Q: What is the target, and where is the binding site?

A: It is an arsenate reductase from Mortierellaceae fungi, or possibly one domain of it. The site combines exposed loops with neighbouring helices. All structures and binding changes here come from computational prediction rather than laboratory measurement.

Q: The target sequence is: MKPPMITIYHNPRSAVSREALRLLKQASTHQVFRVDLVQNITESPTAAQVTAICGYLGKGVPERGARMLLVPEARMAHTVAQAIEAIQADPTFLKKPLLVNWVQSRAVIADPPYIVKDFVKGVGLKAGNQ

The starting binder is: NIRARLRQLRYIIRDYLRNYRRIIRKFYRRIRRAFARAARNGSSDAALDAALQDIDEELRAALRRAYRYFIFQLRKFLRRVAAQ

Computed backbone of the complex, before any changes:
């Protein structure tokens, strides 16, 4: 079985994002999981990925997730479709650092960075063998 | 029709101005807190300068995003008007 993977949408120019990445990599040396680093400014999640992330962030309320996913400057976007449109037009409208566990259907904005520690709890550990 | 279009344009412009004011107020408060923290902790000039540099970089990025979002909304509005 492949180790679980956590995706981080990272902004190298952000101190918060750099600390979040550091904490995530630190956790990956103690827990068995892979880090999928997305730091290319032009790389955007697909429409299907944005839809999923909105559901994860909003905990079943996708419109809440859409608002959480966007930078505050893009607040006129209220729906998942509007969030997709905005992010595909300009990837910098995606709020970072964003952590996604696709298998567990979980996502979080890791600001402040210590949120990473809660997010990785139990990821990659051999459950039931402790 | 025309009145509805002008209301939408006005809303787009007002949203940009709201973002601009919000950003300026947010970063003014952060700068004040950086100075206050430096005074409380006896921070070095270098440490204070580093904190202010981070704030400046974030401020510039936020203002750029506000402008880009305004232009995105304006272009969408104009395309919609042109399609009628």

How do they meet?

A: The binder's first helix brings Asp15, Asn19 and Arg22 to the target loop carrying Glu73, Arg75 and Met76. On its second helix, Arg65 and Tyr69 meet that same loop, while Arg68, Phe72 and Lys76 reach the target's stretch from Glu85 to Phe93. Each trial makes substitutions in the reference, the best binder so far.

Q: Do arginine 65 to leucine and glutamine 73 to tyrosine do anything to predicted binding?

A: Yes, they weaken it greatly. Leu65 still touches the target's Glu73 and Thr92, but loses Val71 and cannot form arginine's salt bridge to Glu73. Tyr73 meets the target's Met76, as glutamine does. The missing charge pair is a plausible cause, though neither substitution is tried alone.

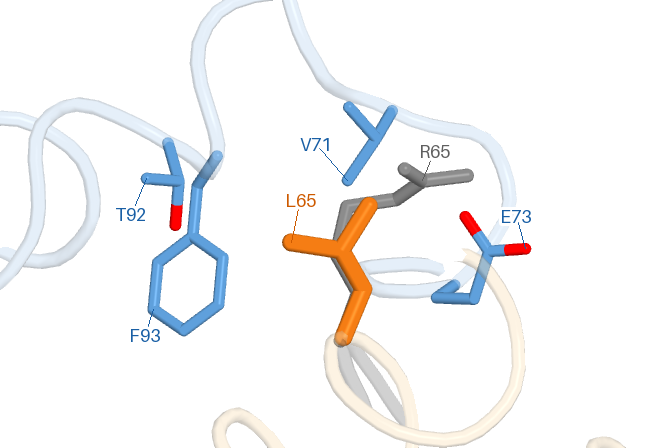
Arginine 65 to leucine near the target's Val71, Glu73 and Thr92, with the old side chain gray, the new orange and target residues blue. In every panel, a dashed line is a polar contact in that particular model; the discussion ignores those that don't recur across predictions.

Q: If the reference acquires aspartate 15 to threonine, alanine 62 to valine and lysine 76 to aspartate, which way does binding move?

A: Sharply downward, most likely, with no reliable pose predicted. The substitutions remove salt bridges from Asp15 to the target's Arg75 and from Lys76 to its Glu85, which Asp76 might repel. Ala62 only grazes the target's Glu73.

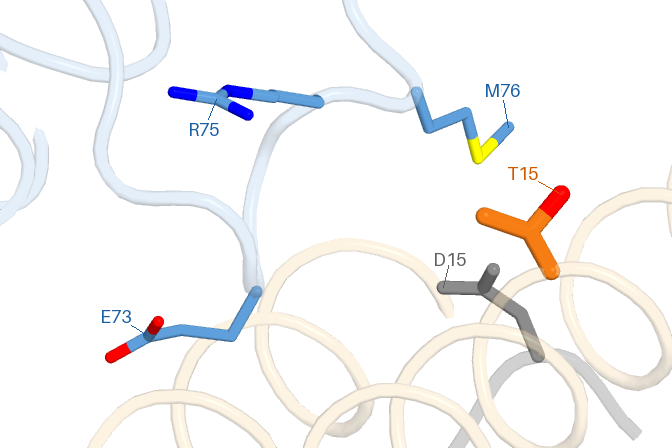
Aspartate 15 to threonine near the target's Arg75 and Met76.

Q: Any binding penalty from arginine 22 to methionine, alanine 66 to valine and phenylalanine 72 to tyrosine?

A: Yes, a large predicted penalty, and the binder cannot be placed with confidence. In the reference, Arg22 pairs with the target's Glu73, Ala66 brushes it, and Phe72 rests against the target's Glu85, Ala86 and Ala89. Valine might crowd Glu73, but the cause is unresolved.

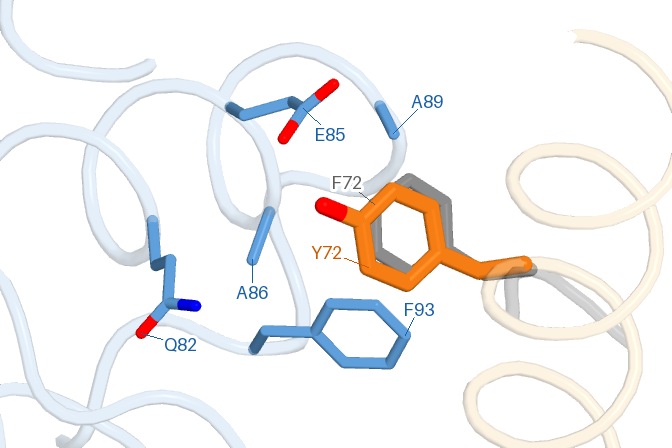
Phenylalanine 72 to tyrosine near the target's Glu85, Ala86 and Ala89.

Q: Is binding enhanced by aspartate 15 to glutamine with lysine 76 to arginine?

A: No, it is predicted to diminish. Arg76 preserves the salt bridge to the target's Glu85. Neutral Gln15 stays against the target's Met76 but gives up the bridge to Arg75, the likelier source of the loss.

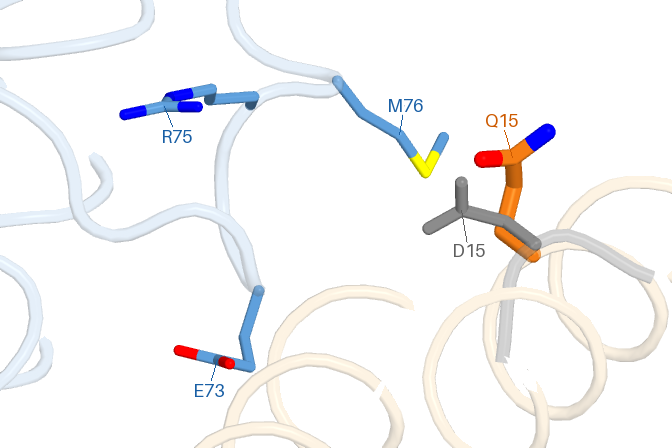
Aspartate 15 to glutamine near the target's Arg75 and Met76.

Q: Do asparagine 19 to threonine and isoleucine 71 to leucine affect binding?

A: Not really, the prediction is neutral. Thr19 loses asparagine's hydrogen bond to the backbone of the target's Glu73, but touches both Glu73 and Arg75. The binder's Arg22 also loses its bridge to Glu73, so neither bond looks essential. Binder position 71 has no lasting target contact either way.

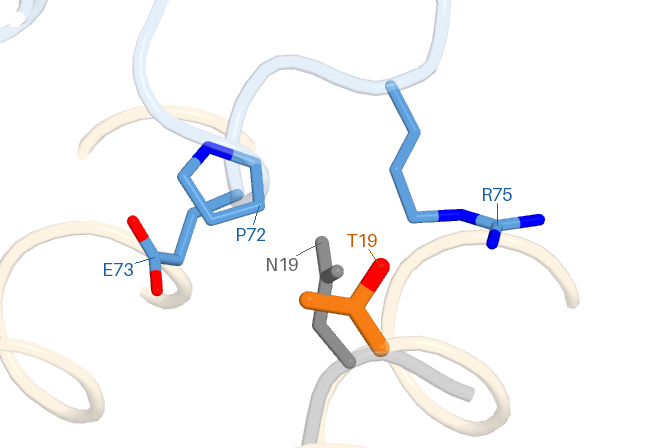
Asparagine 19 to threonine near the target's Glu73 and Arg75.

Q: Where would isoleucine 23 to leucine, arginine 68 to leucine and tyrosine 69 to phenylalanine take binding?

A: Far downward, most likely, with no dependable pose. Leu68 cannot keep arginine's salt bridge to the target's Asp90, and Phe69 lacks the hydroxyl that bonds to the backbone of the target's Ala77. Position 23, beside the target's Glu73, changes only in shape. Their shares of the loss cannot be separated.

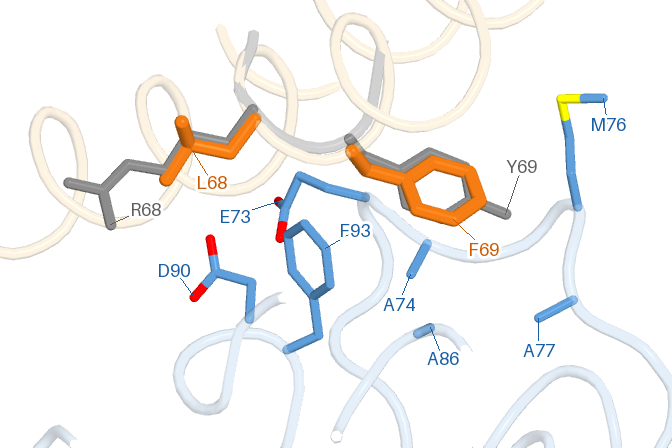
Tyrosine 69 to phenylalanine and arginine 68 to leucine, laid onto the reference's pose, near the target's Ala77, Asp90 and Phe93.

Q: Any penalty from arginine 22 to aspartate and isoleucine 23 to valine?

A: None; the pair is a predicted bonus and becomes the reference. Arg22 bridges to the target's Glu73 but sits near the like-charged Arg75, whereas Asp22 pairs with Arg75, plausibly turning repulsion into attraction. The smaller Val23 only skims Glu73. The binder's Asn19, Tyr69 and Phe72 also gain contacts, with the target's Arg75, Met76 backbone and Phe93 respectively.

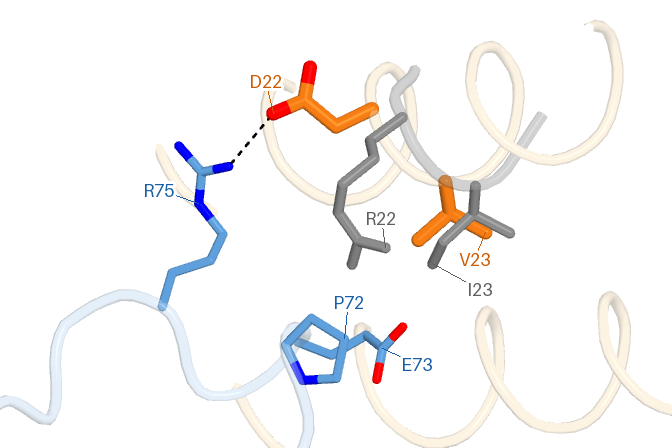
Arginine 22 to aspartate and isoleucine 23 to valine near the target's Glu73 and Arg75.

Q: Is binding enhanced by aspartate 15 to tryptophan, asparagine 19 to tyrosine and valine 23 to arginine?

A: No, it is predicted to fall steeply, and the pose becomes uncertain. Bulky residues replace small ones facing the target's Glu73 and Arg75. They may crowd that loop, besides removing Asp15's salt bridge.

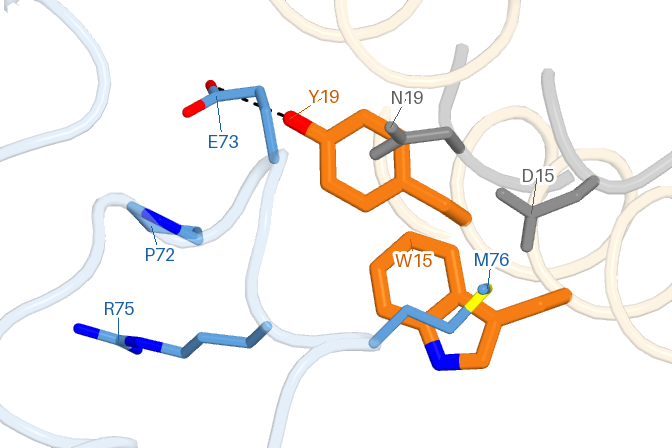
Aspartate 15 to tryptophan and asparagine 19 to tyrosine near the target's Glu73, Arg75 and Met76.

Q: What do aspartate 15 to phenylalanine, alanine 61 to aspartate and tyrosine 69 to phenylalanine do to binding?

A: They weaken it in the prediction. Phe15 touches the target's Met76, but the bridges from Asp15 and Asp22 to its Arg75 disappear. Phe69 keeps its ring contacts without the backbone hydrogen bond. Unlike alanine, Asp61 reaches and pairs with the target's Arg13, and the binder's Asp54 and Glu58 engage nearby, apparently without covering the losses.

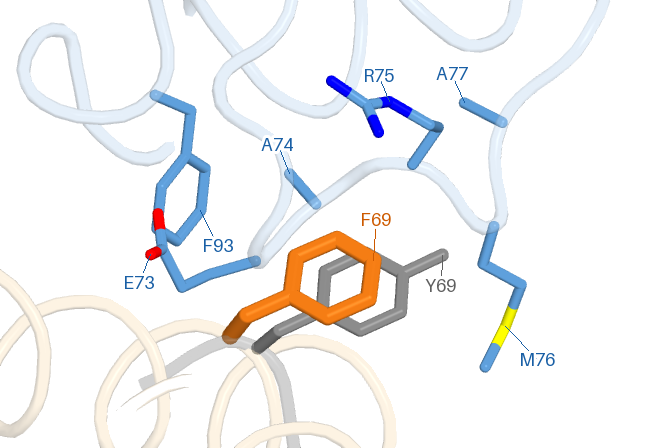
Tyrosine 69 to phenylalanine near the target's Ala74, Met76 and Phe93.

Q: If the reference acquires arginine 18 to lysine and lysine 76 to asparagine, which way does binding move?

A: Probably nowhere. Lys18 remains a positive residue beside the target's Arg75. Asn76 exchanges the salt bridge to the target's Glu85 for a hydrogen bond, suggesting that a neutral polar partner can serve there.

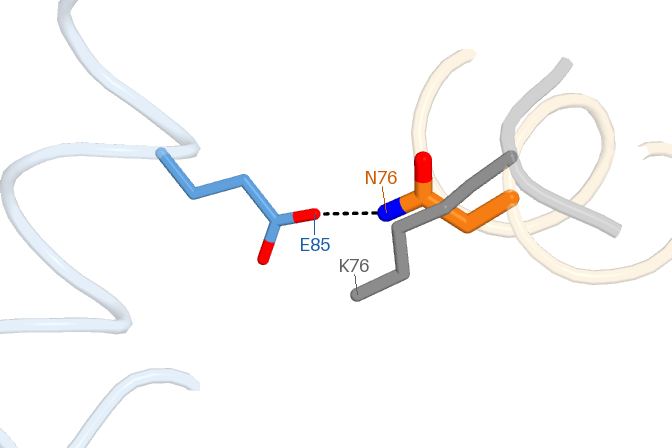
Lysine 76 to asparagine near the target's Glu85.

Q: Any penalty from glutamate 57 to threonine, alanine 61 to aspartate and phenylalanine 72 to tyrosine?

A: None; binding is predicted to improve, and all three enter the reference. Positions 57 and 61 go from no stable contact to meeting the target's Arg13, Asp61 through a salt bridge. Tyr72 keeps the ring contacts and adds a hydrogen bond to the target's Glu85. The binder's Asp54 also pairs with the target's Arg18, and its Glu58 bonds to the backbone of the target's Ala15. The interface broadens, though no single substitution can take the credit.

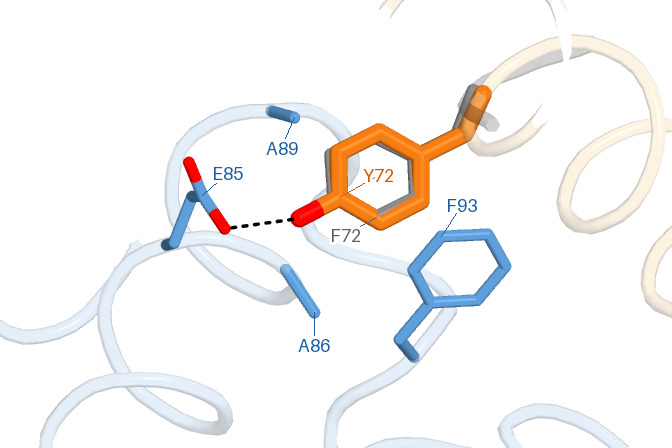
Phenylalanine 72 to tyrosine near the target's Glu85, Ala89 and Phe93.

Q: Is binding enhanced by tyrosine 11 to glutamate, aspartate 15 to phenylalanine and tyrosine 69 to phenylalanine?

A: No, the predicted binding is essentially unaltered. Position 11 stays clear of the target. Phe15 keeps contact with the target's Met76, but the bridges to Arg75 vanish, as do Tyr69's backbone hydrogen bonds. The contacts do not explain why this costs so little.

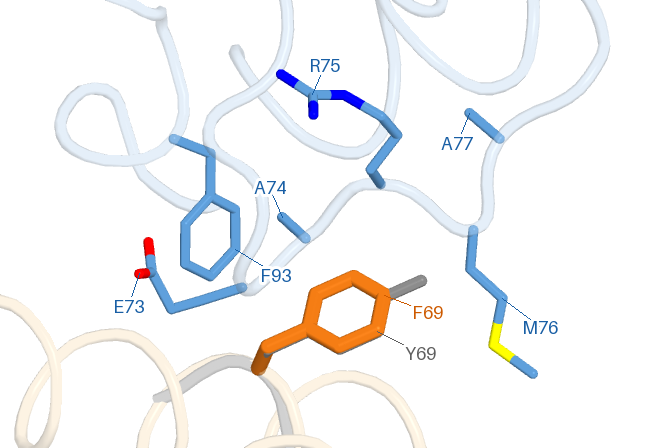
Tyrosine 69 to phenylalanine near the target's Met76, Ala77 and Phe93.

Q: Do aspartate 15 to serine, tyrosine 69 to arginine and tyrosine 72 to phenylalanine affect binding?

A: Yes, they weaken it severely in the prediction, leaving no trustworthy pose. Arg69 puts a charge where a ring nestles among the target's Ala74, Met76 and Phe93, which may be the main problem. Ser15 and Phe72 also forgo bonds to the target's Arg75 and Glu85.

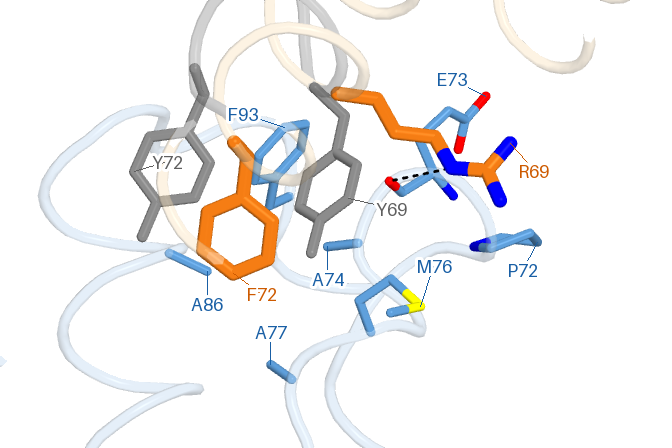
Tyrosine 69 to arginine and tyrosine 72 to phenylalanine near the target's Ala74, Met76 and Phe93.

Q: Where would aspartate 15 to phenylalanine and glutamine 73 to methionine take binding?

A: Downward, most likely. Met73 contacts the target's Met76 more than glutamine does, but with Phe15 the bridges to the target's Arg75 disappear again. That may contribute, although the same loss is tolerated in another combination.

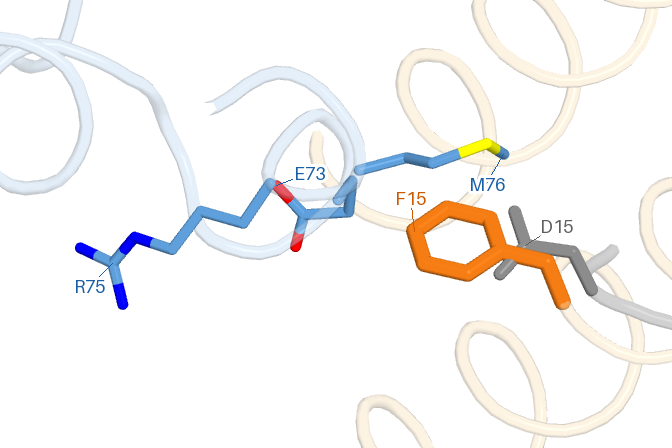
Aspartate 15 to phenylalanine near the target's Arg75 and Met76.

Q: Any penalty from aspartate 22 to arginine and threonine 57 to glutamate?

A: Yes, a predicted penalty. Arg22 returns to the target's Glu73, and neither it nor Asp15 pairs with the target's Arg75. Glu57 still touches the target's Arg13, so position 22 seems the likelier cause.

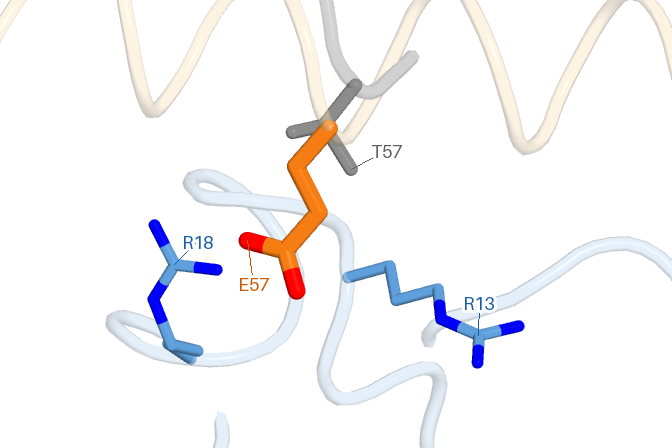
Threonine 57 to glutamate near the target's Arg13 and Arg18.

Q: Is binding enhanced by aspartate 61 to serine, alanine 66 to leucine and tyrosine 72 to aspartate?

A: No, it is greatly diminished in the prediction, with no settled pose. Ser61 cannot form the salt bridge to the target's Arg13, Leu66 may crowd its Glu73, and Asp72 replaces a well-seated ring with negative charge beside its Glu85.

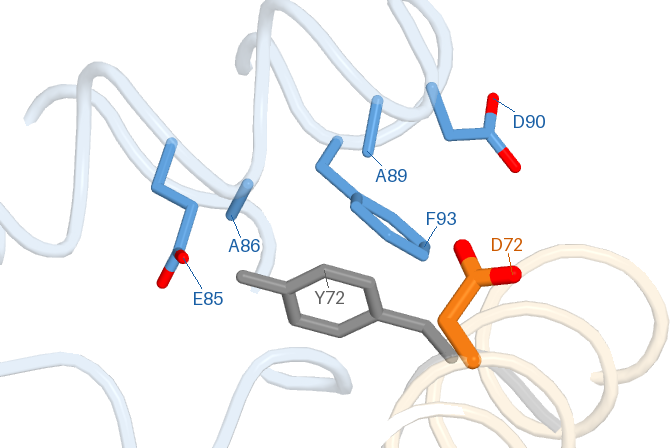
Tyrosine 72 to aspartate, laid onto the reference's pose, near the target's Glu85, Ala86 and Ala89.

Q: Do asparagine 19 to glutamine, valine 23 to alanine and aspartate 61 to lysine change binding?

A: Yes, they are predicted to weaken it greatly. Gln19 preserves asparagine's contacts, but Ala23 no longer reaches the target's Glu73. Lys61 hardly meets the target's Arg13, and the binder's Thr57 and Asp54 lose the target's Arg13 and Arg18. Charge reversal plausibly loosens that whole patch.

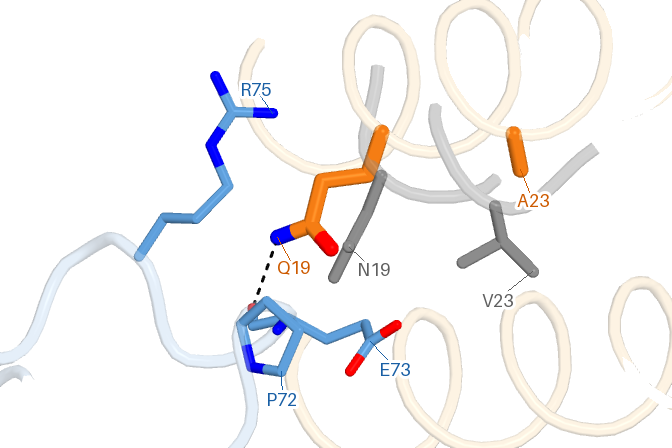
Asparagine 19 to glutamine and valine 23 to alanine near the target's Glu73 and Arg75.

Q: If the reference acquires alanine 62 to tyrosine, arginine 68 to threonine and glutamine 73 to tyrosine, which way does binding move?

A: Steeply downward, most likely, and no convincing pose emerges. Thr68 cannot reproduce arginine's bridge to the target's Asp90. The tyrosines add bulk where the reference just grazes the target's Glu73 and Met76, so crowding may contribute.

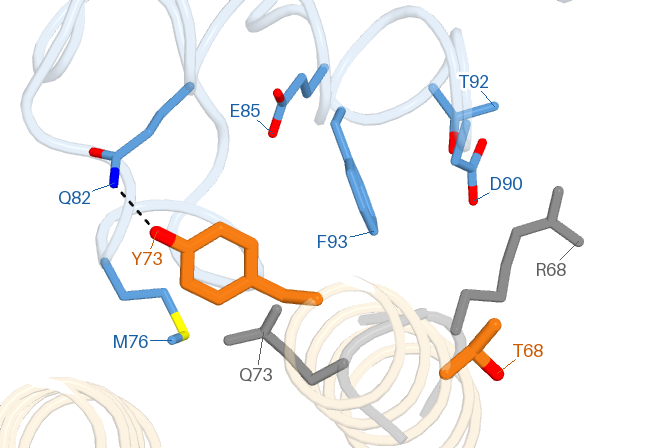
Arginine 68 to threonine and glutamine 73 to tyrosine near the target's Met76, Asp90 and Phe93.

Q: Any penalty from valine 23 to isoleucine, tyrosine 69 to phenylalanine and tyrosine 72 to tryptophan?

A: None is predicted, and no bonus either. Ile23 still meets the target's Glu73, and Phe69 keeps its ring contacts. Trp72 covers the target's Glu85, Ala86 and Ala89 but loses Phe93. Both tyrosines' hydrogen bonds go, as does Asp15's salt bridge, while Asn19 gains a hydrogen bond to the target's Arg75. The rings seem to matter more than their hydroxyls.

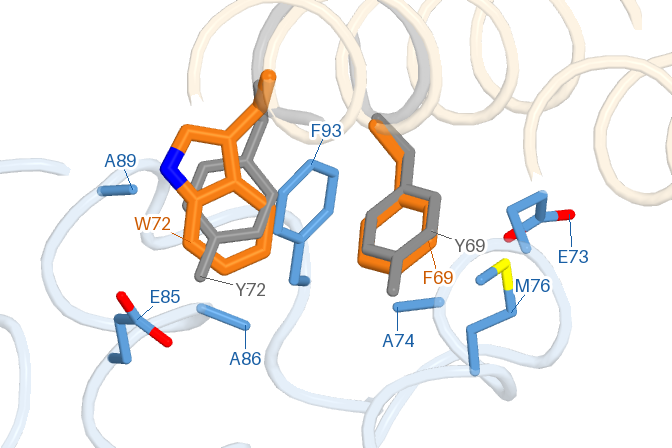
Tyrosine 69 to phenylalanine and tyrosine 72 to tryptophan near the target's Met76, Glu85 and Phe93.

Q: Which design is best overall?

A: The reference carrying Asp22, Val23, Thr57, Asp61 and Tyr72. Its interface is confidently modelled, and it is predicted to bind better than the start. Its sequence is: NIRARLRQLRYIIRDYLRNYRDVIRKFYRRIRRAFARAARNGSSDAALDAALQDIDTELRDALRRAYRYFIYQLRKFLRRVAAQ

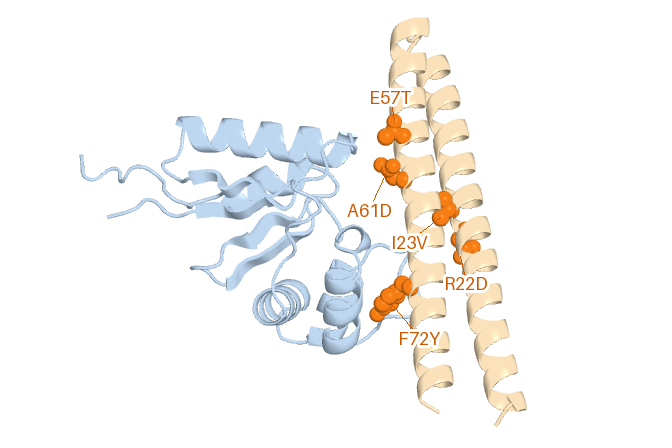
The final complex, with the target pale blue, the binder pale orange and side chains that differ from the start as orange spheres.

Q: What does this target want from a binder?

A: The predictions favor aromatic rings at binder positions 69 and 72, against the target's Met76, Phe93 and neighbouring alanines, with hydroxyls apparently optional. Around them they favor matched charges: aspartates at 22 and, less consistently, 15 for the target's Arg75, aspartate at 61 for its Arg13, and arginines at 65 and 68 for its Glu73 and Asp90. Binder position 76 suits a hydrogen-bond donor for the target's Glu85, and position 23 valine or isoleucine.

They disfavor charges in place of the rings, positive charge at binder position 61, negative charge at 76, and added bulk at 62 or 66. Every trial combines substitutions, so each of these preferences remains an inference.